# Substitutions in a nanobody against an Acidisoma antibiotic biosynthesis monooxygenase

Target, antibiotic biosynthesis monooxygenase from Acidisoma: MISSTTILRAKPGYEGAIREALLDLAEFVQSEETETVDFRILADEQDKAIFTLLGRFTSRAALDLHLNSGVMERFLWGAKSMLDGPMTLSMGEEIFAKPATR

Starting nanobody, numbered sequentially along the chain: QVQLVESGGGLVQVGGSLRLSCVVSGSDFDGALIGWYRQAPGKRREMVADIADDGEAYYAGSVKGRFTISRDNAKKTSYLQMNNVKPEDTGVYYCRLWGEDSYWGQGTQVTVSS

A model of the two together, with the target as the first chain:
């Protein structure tokens, strides 16, 4: 299992637009990415401009398909004018994960 | 109140051309990304083209080379030039504005006939 964490900050006034763009991406992930086993988008509790994406993939190949998908390319193209600074991306092999309760 | 009004839809023959317009009111159009989407009967709405405030555009693969998106910031209007239309281009075309929030127009029908 490989996991990714992405943190991005919307420019002032673009928080809603970024939220909508992220939900468009999430719709594609949910319907088309069978090897993405968990995908979460967090709106930060303290700063409404900050969004965090958490992805969990069966393999490096699954992660690469996610990062290089047409919908991801489109998201990054549109988001560049709405983001305040660069995104932070971290990727790692899972060394521990607690199974979901029930 | 933000309003988006599409126009220019109608009947067009295969291989023909059609130009759609989207007029935006009640918003700061100059800083916003604007796009065109379409929905055919029984299908999900799909992105057609997007254009940034500086004129840079992004196209769906199915329309690249045939459609051209443009904008006139003075008129707060986006245009979608549809050339060499195909039957699969039939659907309701919506414009979308990303500003402080995401807004949609009511749609305009395009029907491609042979």

All structures and binding effects described here were computed, not measured.

1. With binder Tyr58 changed to Phe in CDR2, predicted affinity was higher than for the starting design. Tyr58 had lain against target Glu73, Arg74 and Trp77 and hydrogen-bonded to Glu73. Phe kept the packing without that bond, and binder Arg44 gained contact with target Ser31. The ring seemed to be what suited this helical surface. This candidate became the parent.

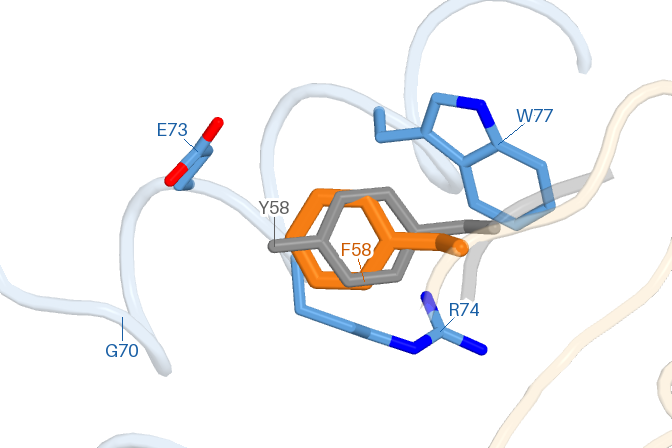
Tyr58 to Phe, with the old side chain in gray, the new one in orange, and target Gly70, Glu73, Arg74 and Trp77 in blue. Throughout, dashed lines are the polar contacts of just the one model drawn; only those that persist from model to model count as bonds in the text.

2. The candidate with binder Asp50 to Glu in CDR2 and Trp98 to Leu in CDR3 looked like a far worse binder than the parent in the prediction. Asp50 had formed a salt bridge with target Arg74 and touched Trp77, while binder Trp98 had covered target Glu20, Ala21 and Arg74. No reliable complex emerged, and this candidate alone could not separate the two substitutions.

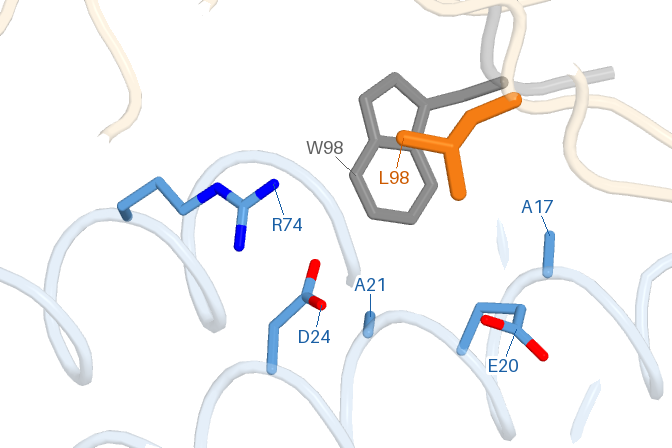
Trp98 to Leu, with target Ala17, Glu20, Ala21, Asp24 and Arg74.

3. With the parent as the baseline, binder Asp50 to Glu alone left predicted affinity about the same. The longer acid stayed against target Trp77 but lost the salt bridge to Arg74, and binder Trp98 picked up target Ala17. The bridge therefore seemed dispensable, which implicated Leu98, alone or in combination, in candidate 2. The parent kept Asp50.

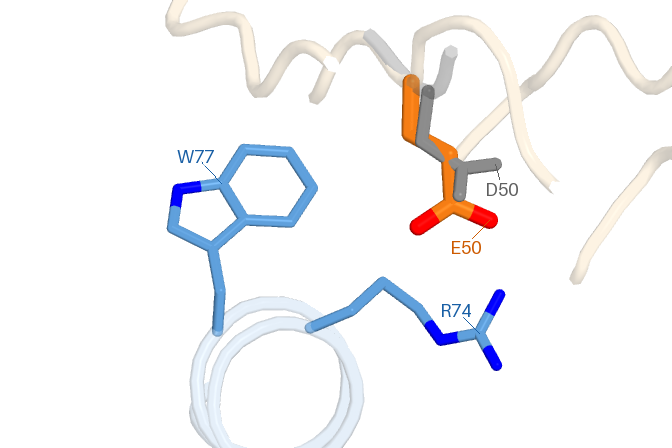
Asp50 to Glu, with target Arg74 and Trp77.

4. The predicted effect of binder Phe58 to Ser on binding was strongly negative. The nanobody could not be placed on the target with confidence. A small polar side chain probably could not replace the ring's broad contact with target Glu73, Arg74 and Trp77.

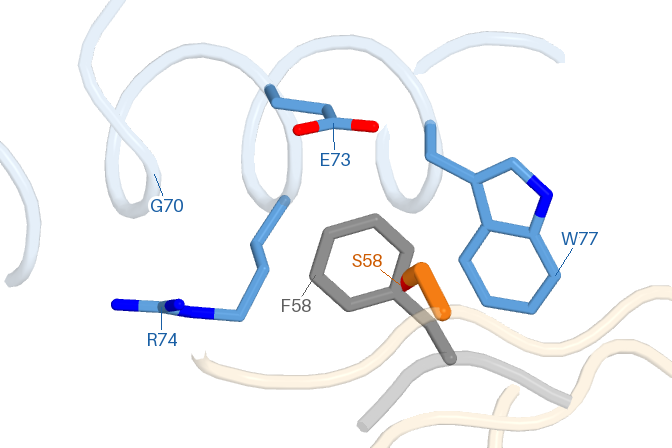
Phe58 to Ser, with target Gly70, Glu73, Arg74 and Trp77.

5. Introduced into the parent's CDR3, Trp98 to Gln and Asp101 to Thr produced essentially no net change in predicted binding. Gln98 replaced aromatic packing with hydrogen bonds to target Asp24 and Arg74. Thr101 gave up target Gly16 and only grazed Glu20. Binder Leu33 gained target Met82, while binder Ser102 left target Glu20. The polar bonds may have offset the lost packing. Neither substitution was kept.

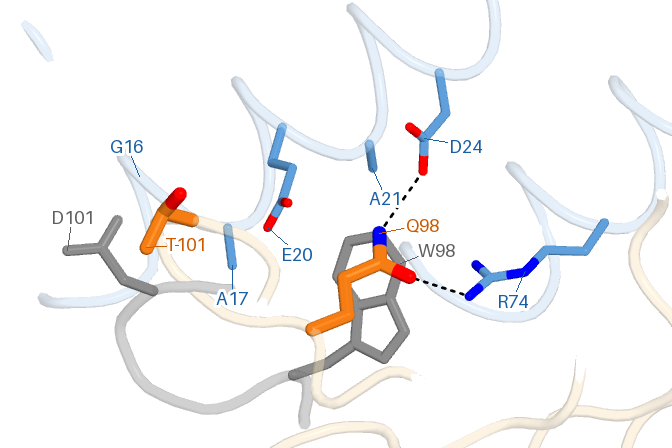
Trp98 to Gln and Asp101 to Thr, with target Gly16, Ala17, Glu20, Ala21, Asp24 and Arg74.

6. Once Glu100 to Asn was in the binder's CDR3, predicted affinity was higher. Glu100 had only brushed target Gly13, Tyr14, Gly16 and Ala17. Asn100 made a backbone-to-backbone hydrogen bond with target Ala17, and binder Gly31 gained a backbone hydrogen bond to target Tyr14, although binder Arg44 left target Ser31. The shorter, neutral residue may have let the loop settle closer. This candidate became the parent.

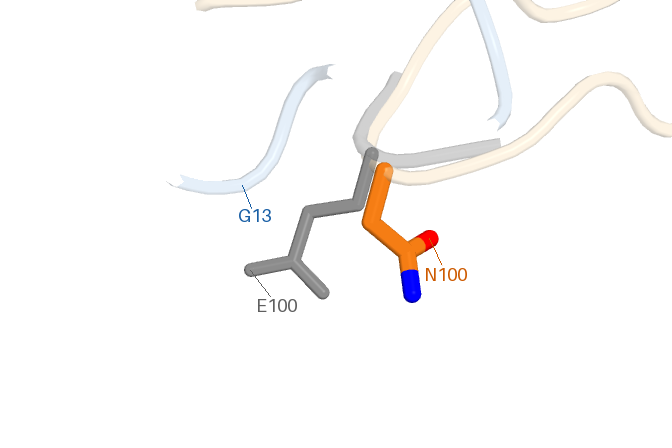
Glu100 to Asn, with target Gly13.

7. The candidate with binder Gly99 to Pro in CDR3 was modelled as a far worse binder than the parent. Glycine had hardly met the target, whereas proline pressed against target Ala17, Glu20 and Ala21. However, binder Gly31, Trp98 and Asp101 lost their respective contacts with target Tyr14, Glu20 and Gly16. Target Arg74 gained a hydrogen bond with binder Tyr37 but came near binder Arg96, another positive charge. Rigid proline probably disturbed how the loop sat.

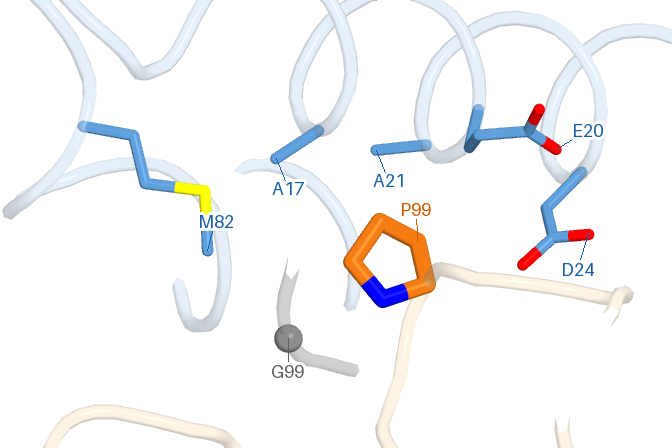
Gly99 to Pro, with the old binder overlaid on the new pose, and target Ala17, Glu20, Ala21, Asp24 and Met82.

8. Relative to the parent, binder Leu33 to Ile in CDR1 lowered predicted affinity sharply. Ile kept leucine's contacts with target Trp77 and Gly78 and added Met82. Yet the same three contacts were lost as in candidate 7, and binder Arg96 again approached target Arg74. The cost seemed to lie in this wider rearrangement more than in local packing.

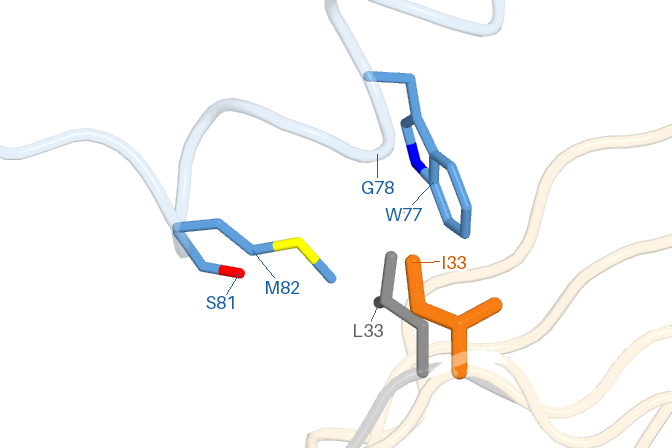
Leu33 to Ile, with target Trp77, Gly78, Ser81 and Met82.

9. The combined effect of binder Glu56 to Tyr in CDR2 and Asp101 to Asn on predicted binding was strongly negative. Glu56 had rested on target Trp77 and formed a salt bridge with Lys80. Binder Asp101 had touched target Gly16, close to the like charge of Glu20. With both acids replaced there was no dependable pose, and the loss could not be assigned to either.

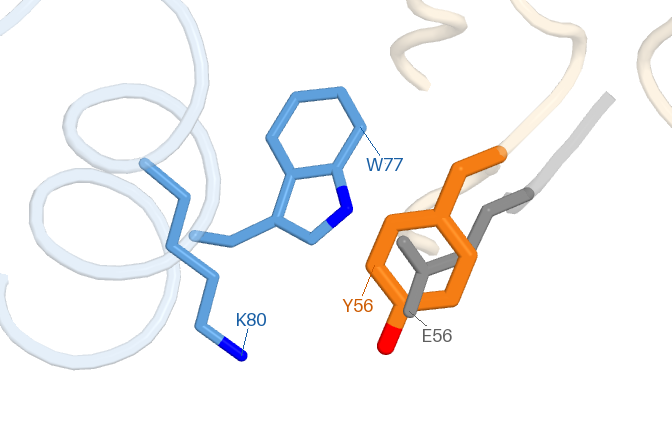
Glu56 to Tyr, with target Trp77 and Lys80.

10. Introduced into the parent, Glu56 to Ser produced a loss in predicted binding. Serine scarcely reached target Trp77 and could not form the salt bridge with Lys80. Binder Asp101 also left target Gly16 and Glu20. Both the length and the charge of glutamate probably helped at position 56.

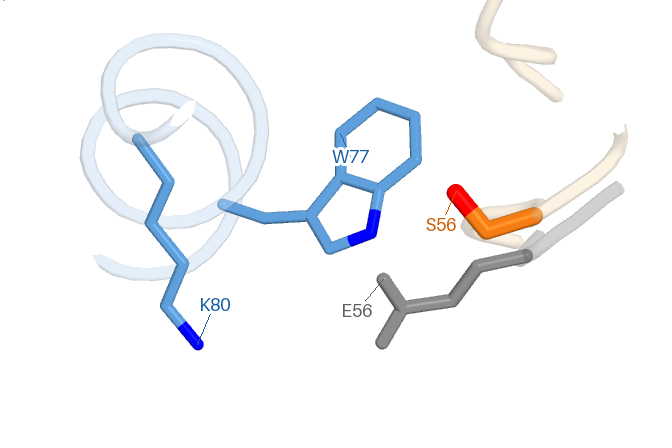
Glu56 to Ser, with target Trp77 and Lys80.

11. Once Glu56 to Trp was in the binder, predicted affinity was far lower. The bridge to target Lys80 disappeared, and the indole instead lay against target Glu73 and Arg74, hydrogen-bonding to the former. The pose shifted, bringing binder Met47 and Phe58 onto target Phe28 and breaking contacts with target Tyr14, Trp77 and Gly78. Added bulk apparently did not make up for the original charge pairing.

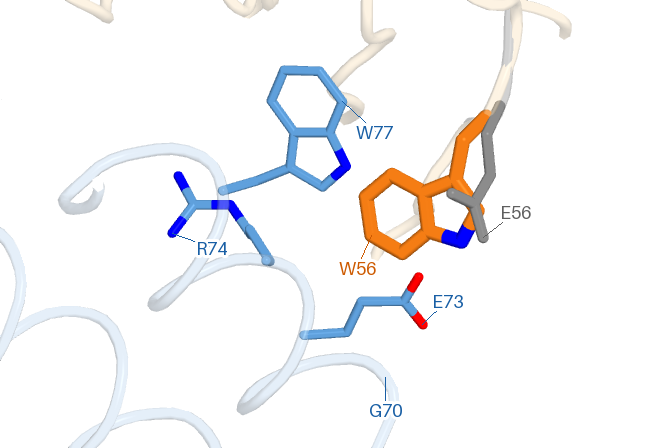
Glu56 to Trp, with the old binder overlaid on the new pose, and target Gly70, Glu73, Arg74 and Trp77.

12. The candidate with binder Leu33 to Arg looked like a worse binder than the parent in the model. Arginine kept target Trp77 but lost Gly78, and both it and binder Arg96 sat near target Arg74. Repulsion plausibly outweighed a salt bridge gained between binder Arg44 and target Glu27.

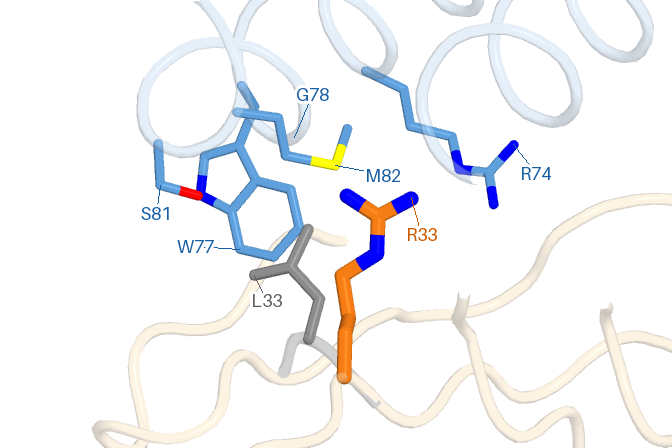
Leu33 to Arg, with target Arg74, Trp77, Gly78, Ser81 and Met82.

13. With the parent as the baseline, binder Phe58 to Lys greatly lowered predicted affinity. No trustworthy pose was obtained. Lysine lacked the flat face that had covered target Glu73, Arg74 and Trp77, so the missing ring was a likely cause, as with serine.

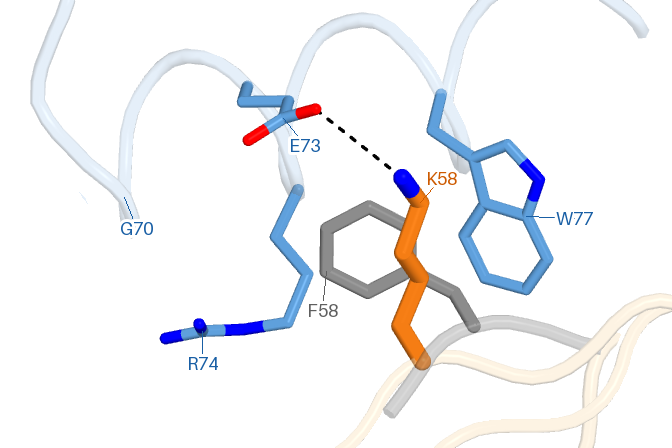
Phe58 to Lys, with target Gly70, Glu73, Arg74 and Trp77.

14. The computed effect of binder Gly31 to Ile, in CDR1, on binding was strongly negative. The backbone hydrogen bond to target Tyr14 survived, and binder Asn100 gained one with target Gly13. However, binder Leu33 traded target Gly78 for Met82, and binder Glu56 and Asp101 lost their packing against target Trp77 and Gly16, respectively. A branched residue may have distorted a loop shape that glycine allowed.

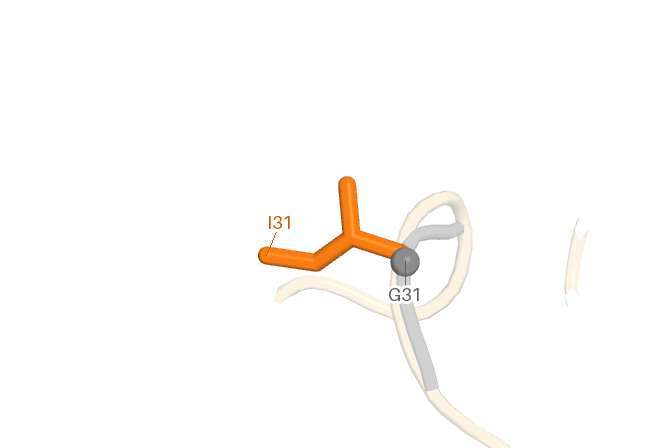
Gly31 to Ile, with no target residue near enough to be drawn.

15. Introduced together into the parent, Phe58 to Leu and Asp101 to Gly produced a large loss in predicted binding. Leu58 held target Arg74 and Trp77 but no longer reached Glu73. Binder Gly101 lost target Gly16 and only skimmed Ala17. Reduced coverage at position 58 or a looser CDR3 could each have contributed.

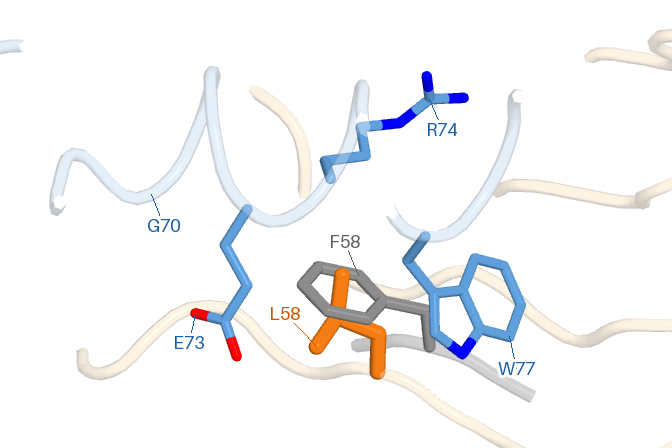
Phe58 to Leu, with target Gly70, Glu73, Arg74 and Trp77.

16. Once Phe58 to Tyr was in the binder, predicted affinity was lower. The hydrogen bond to target Glu73 returned, and the ring still covered Glu73, Arg74 and Trp77. This agreed with candidate 1 and suggested that the bond did not repay the cost of removing water from the hydroxyl.

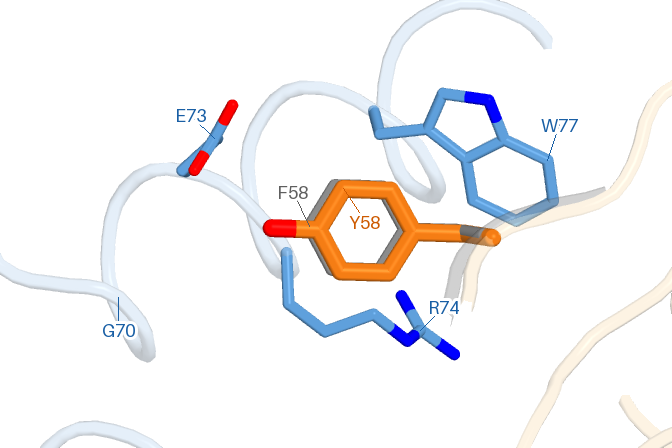
Phe58 to Tyr, with target Gly70, Glu73, Arg74 and Trp77.

17. The candidate with binder Leu33 to Phe and, in CDR3, Ser102 to Thr was modelled as a worse binder than the parent. Phe33 added target Met82 to Trp77 and Gly78, and binder Thr102 added a hydrogen bond to its contact with target Glu20. The rearrangement shared by candidates 7 and 8 also returned, with binder Arg96 near target Arg74. It may have outweighed the local gains, though neither substitution was tested alone.

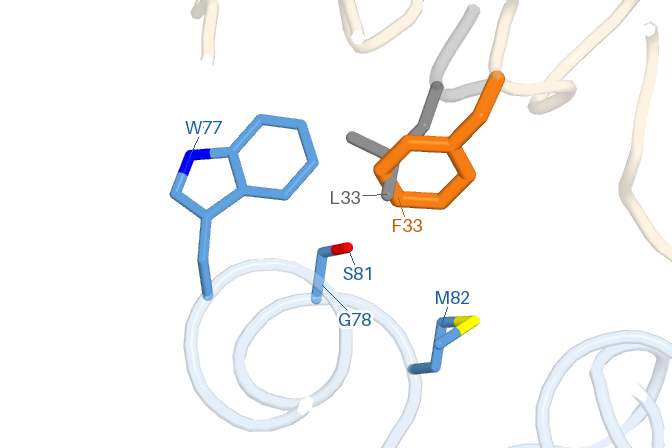
Leu33 to Phe, with target Trp77, Gly78, Ser81 and Met82.

18. Relative to the parent, binder Leu33 to Ile with Gly99 to Ala raised predicted affinity. Ile33 lay against target Trp77 and Gly78, and binder Ala99 made only faint contact with target Tyr14 and Ala17. Binder Arg44 and Trp98 gained target Ser31 and Met82, respectively, although binder Gly31 lost its bond to target Tyr14. Ile33 alone had fared badly, so Ala99 made the difference in that background. Its own contacts did not explain this, but it may have steadied CDR3. This candidate became the parent.

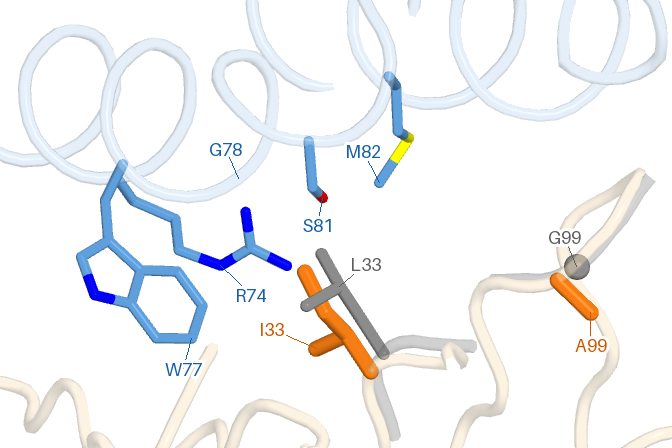
Leu33 to Ile and Gly99 to Ala, with target Arg74, Trp77, Gly78, Ser81 and Met82.

19. The predicted effect of binder Ile33 to Lys on binding was strongly negative. Lysine still touched target Trp77 and Gly78, and hydrogen-bonded to the Gly78 backbone and Ser81, while binder Trp98 lost target Met82. The new bonds probably did not compensate for placing a charge on a largely nonpolar patch. The parent kept Ile33.

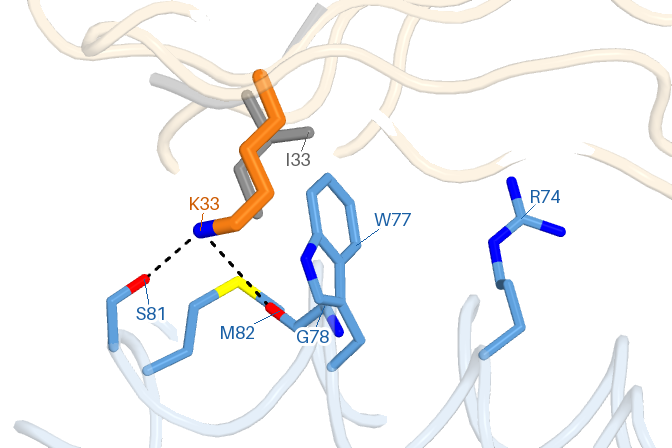
Ile33 to Lys, with target Arg74, Trp77, Gly78, Ser81 and Met82.

The best design was candidate 18, which carried Leu33 to Ile, Tyr58 to Phe, Gly99 to Ala and Glu100 to Asn. It was predicted to bind far better than the starting nanobody, with a confidently modelled interface.

Final sequence: QVQLVESGGGLVQVGGSLRLSCVVSGSDFDGAIIGWYRQAPGKRREMVADIADDGEAFYAGSVKGRFTISRDNAKKTSYLQMNNVKPEDTGVYYCRLWANDSYWGQGTQVTVSS

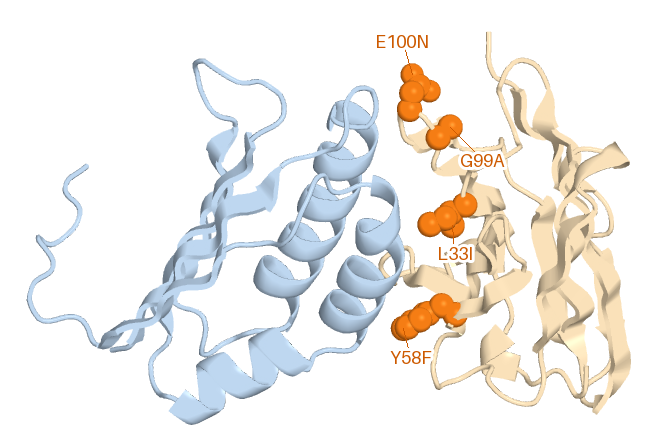
The whole final complex, with the target in pale blue, the binder in pale orange, and side chains that differ from the start as orange spheres.

The predictions favored a binder that gathered CDR1 and CDR2 around target Trp77. Binder position 58 did best with Phe, ahead of Tyr and far ahead of Ser or Lys. Position 56 favored Glu, which reached target Lys80, over Ser or Trp. Position 33 favored an aliphatic residue, either Leu or, when accompanied by Ala99, Ile. Position 50 accepted either acid.

In the binder's CDR3, the favored arrangement paired Arg96 with target Glu20 and Asp24, and set Trp98 against target Glu20, Ala21 and Met82, although binder Gln98 was tolerated alongside Thr101. The predictions also preferred a small residue at binder position 99, Asn over Glu at 100, and Gly over Ile at 31 in CDR1. They disfavored proline at 99, positive charge at 33 or 58, and changes that brought binder Arg96 near target Arg74. Extra contacts at a substituted site often came with weaker predicted binding when the rest of the interface was disturbed.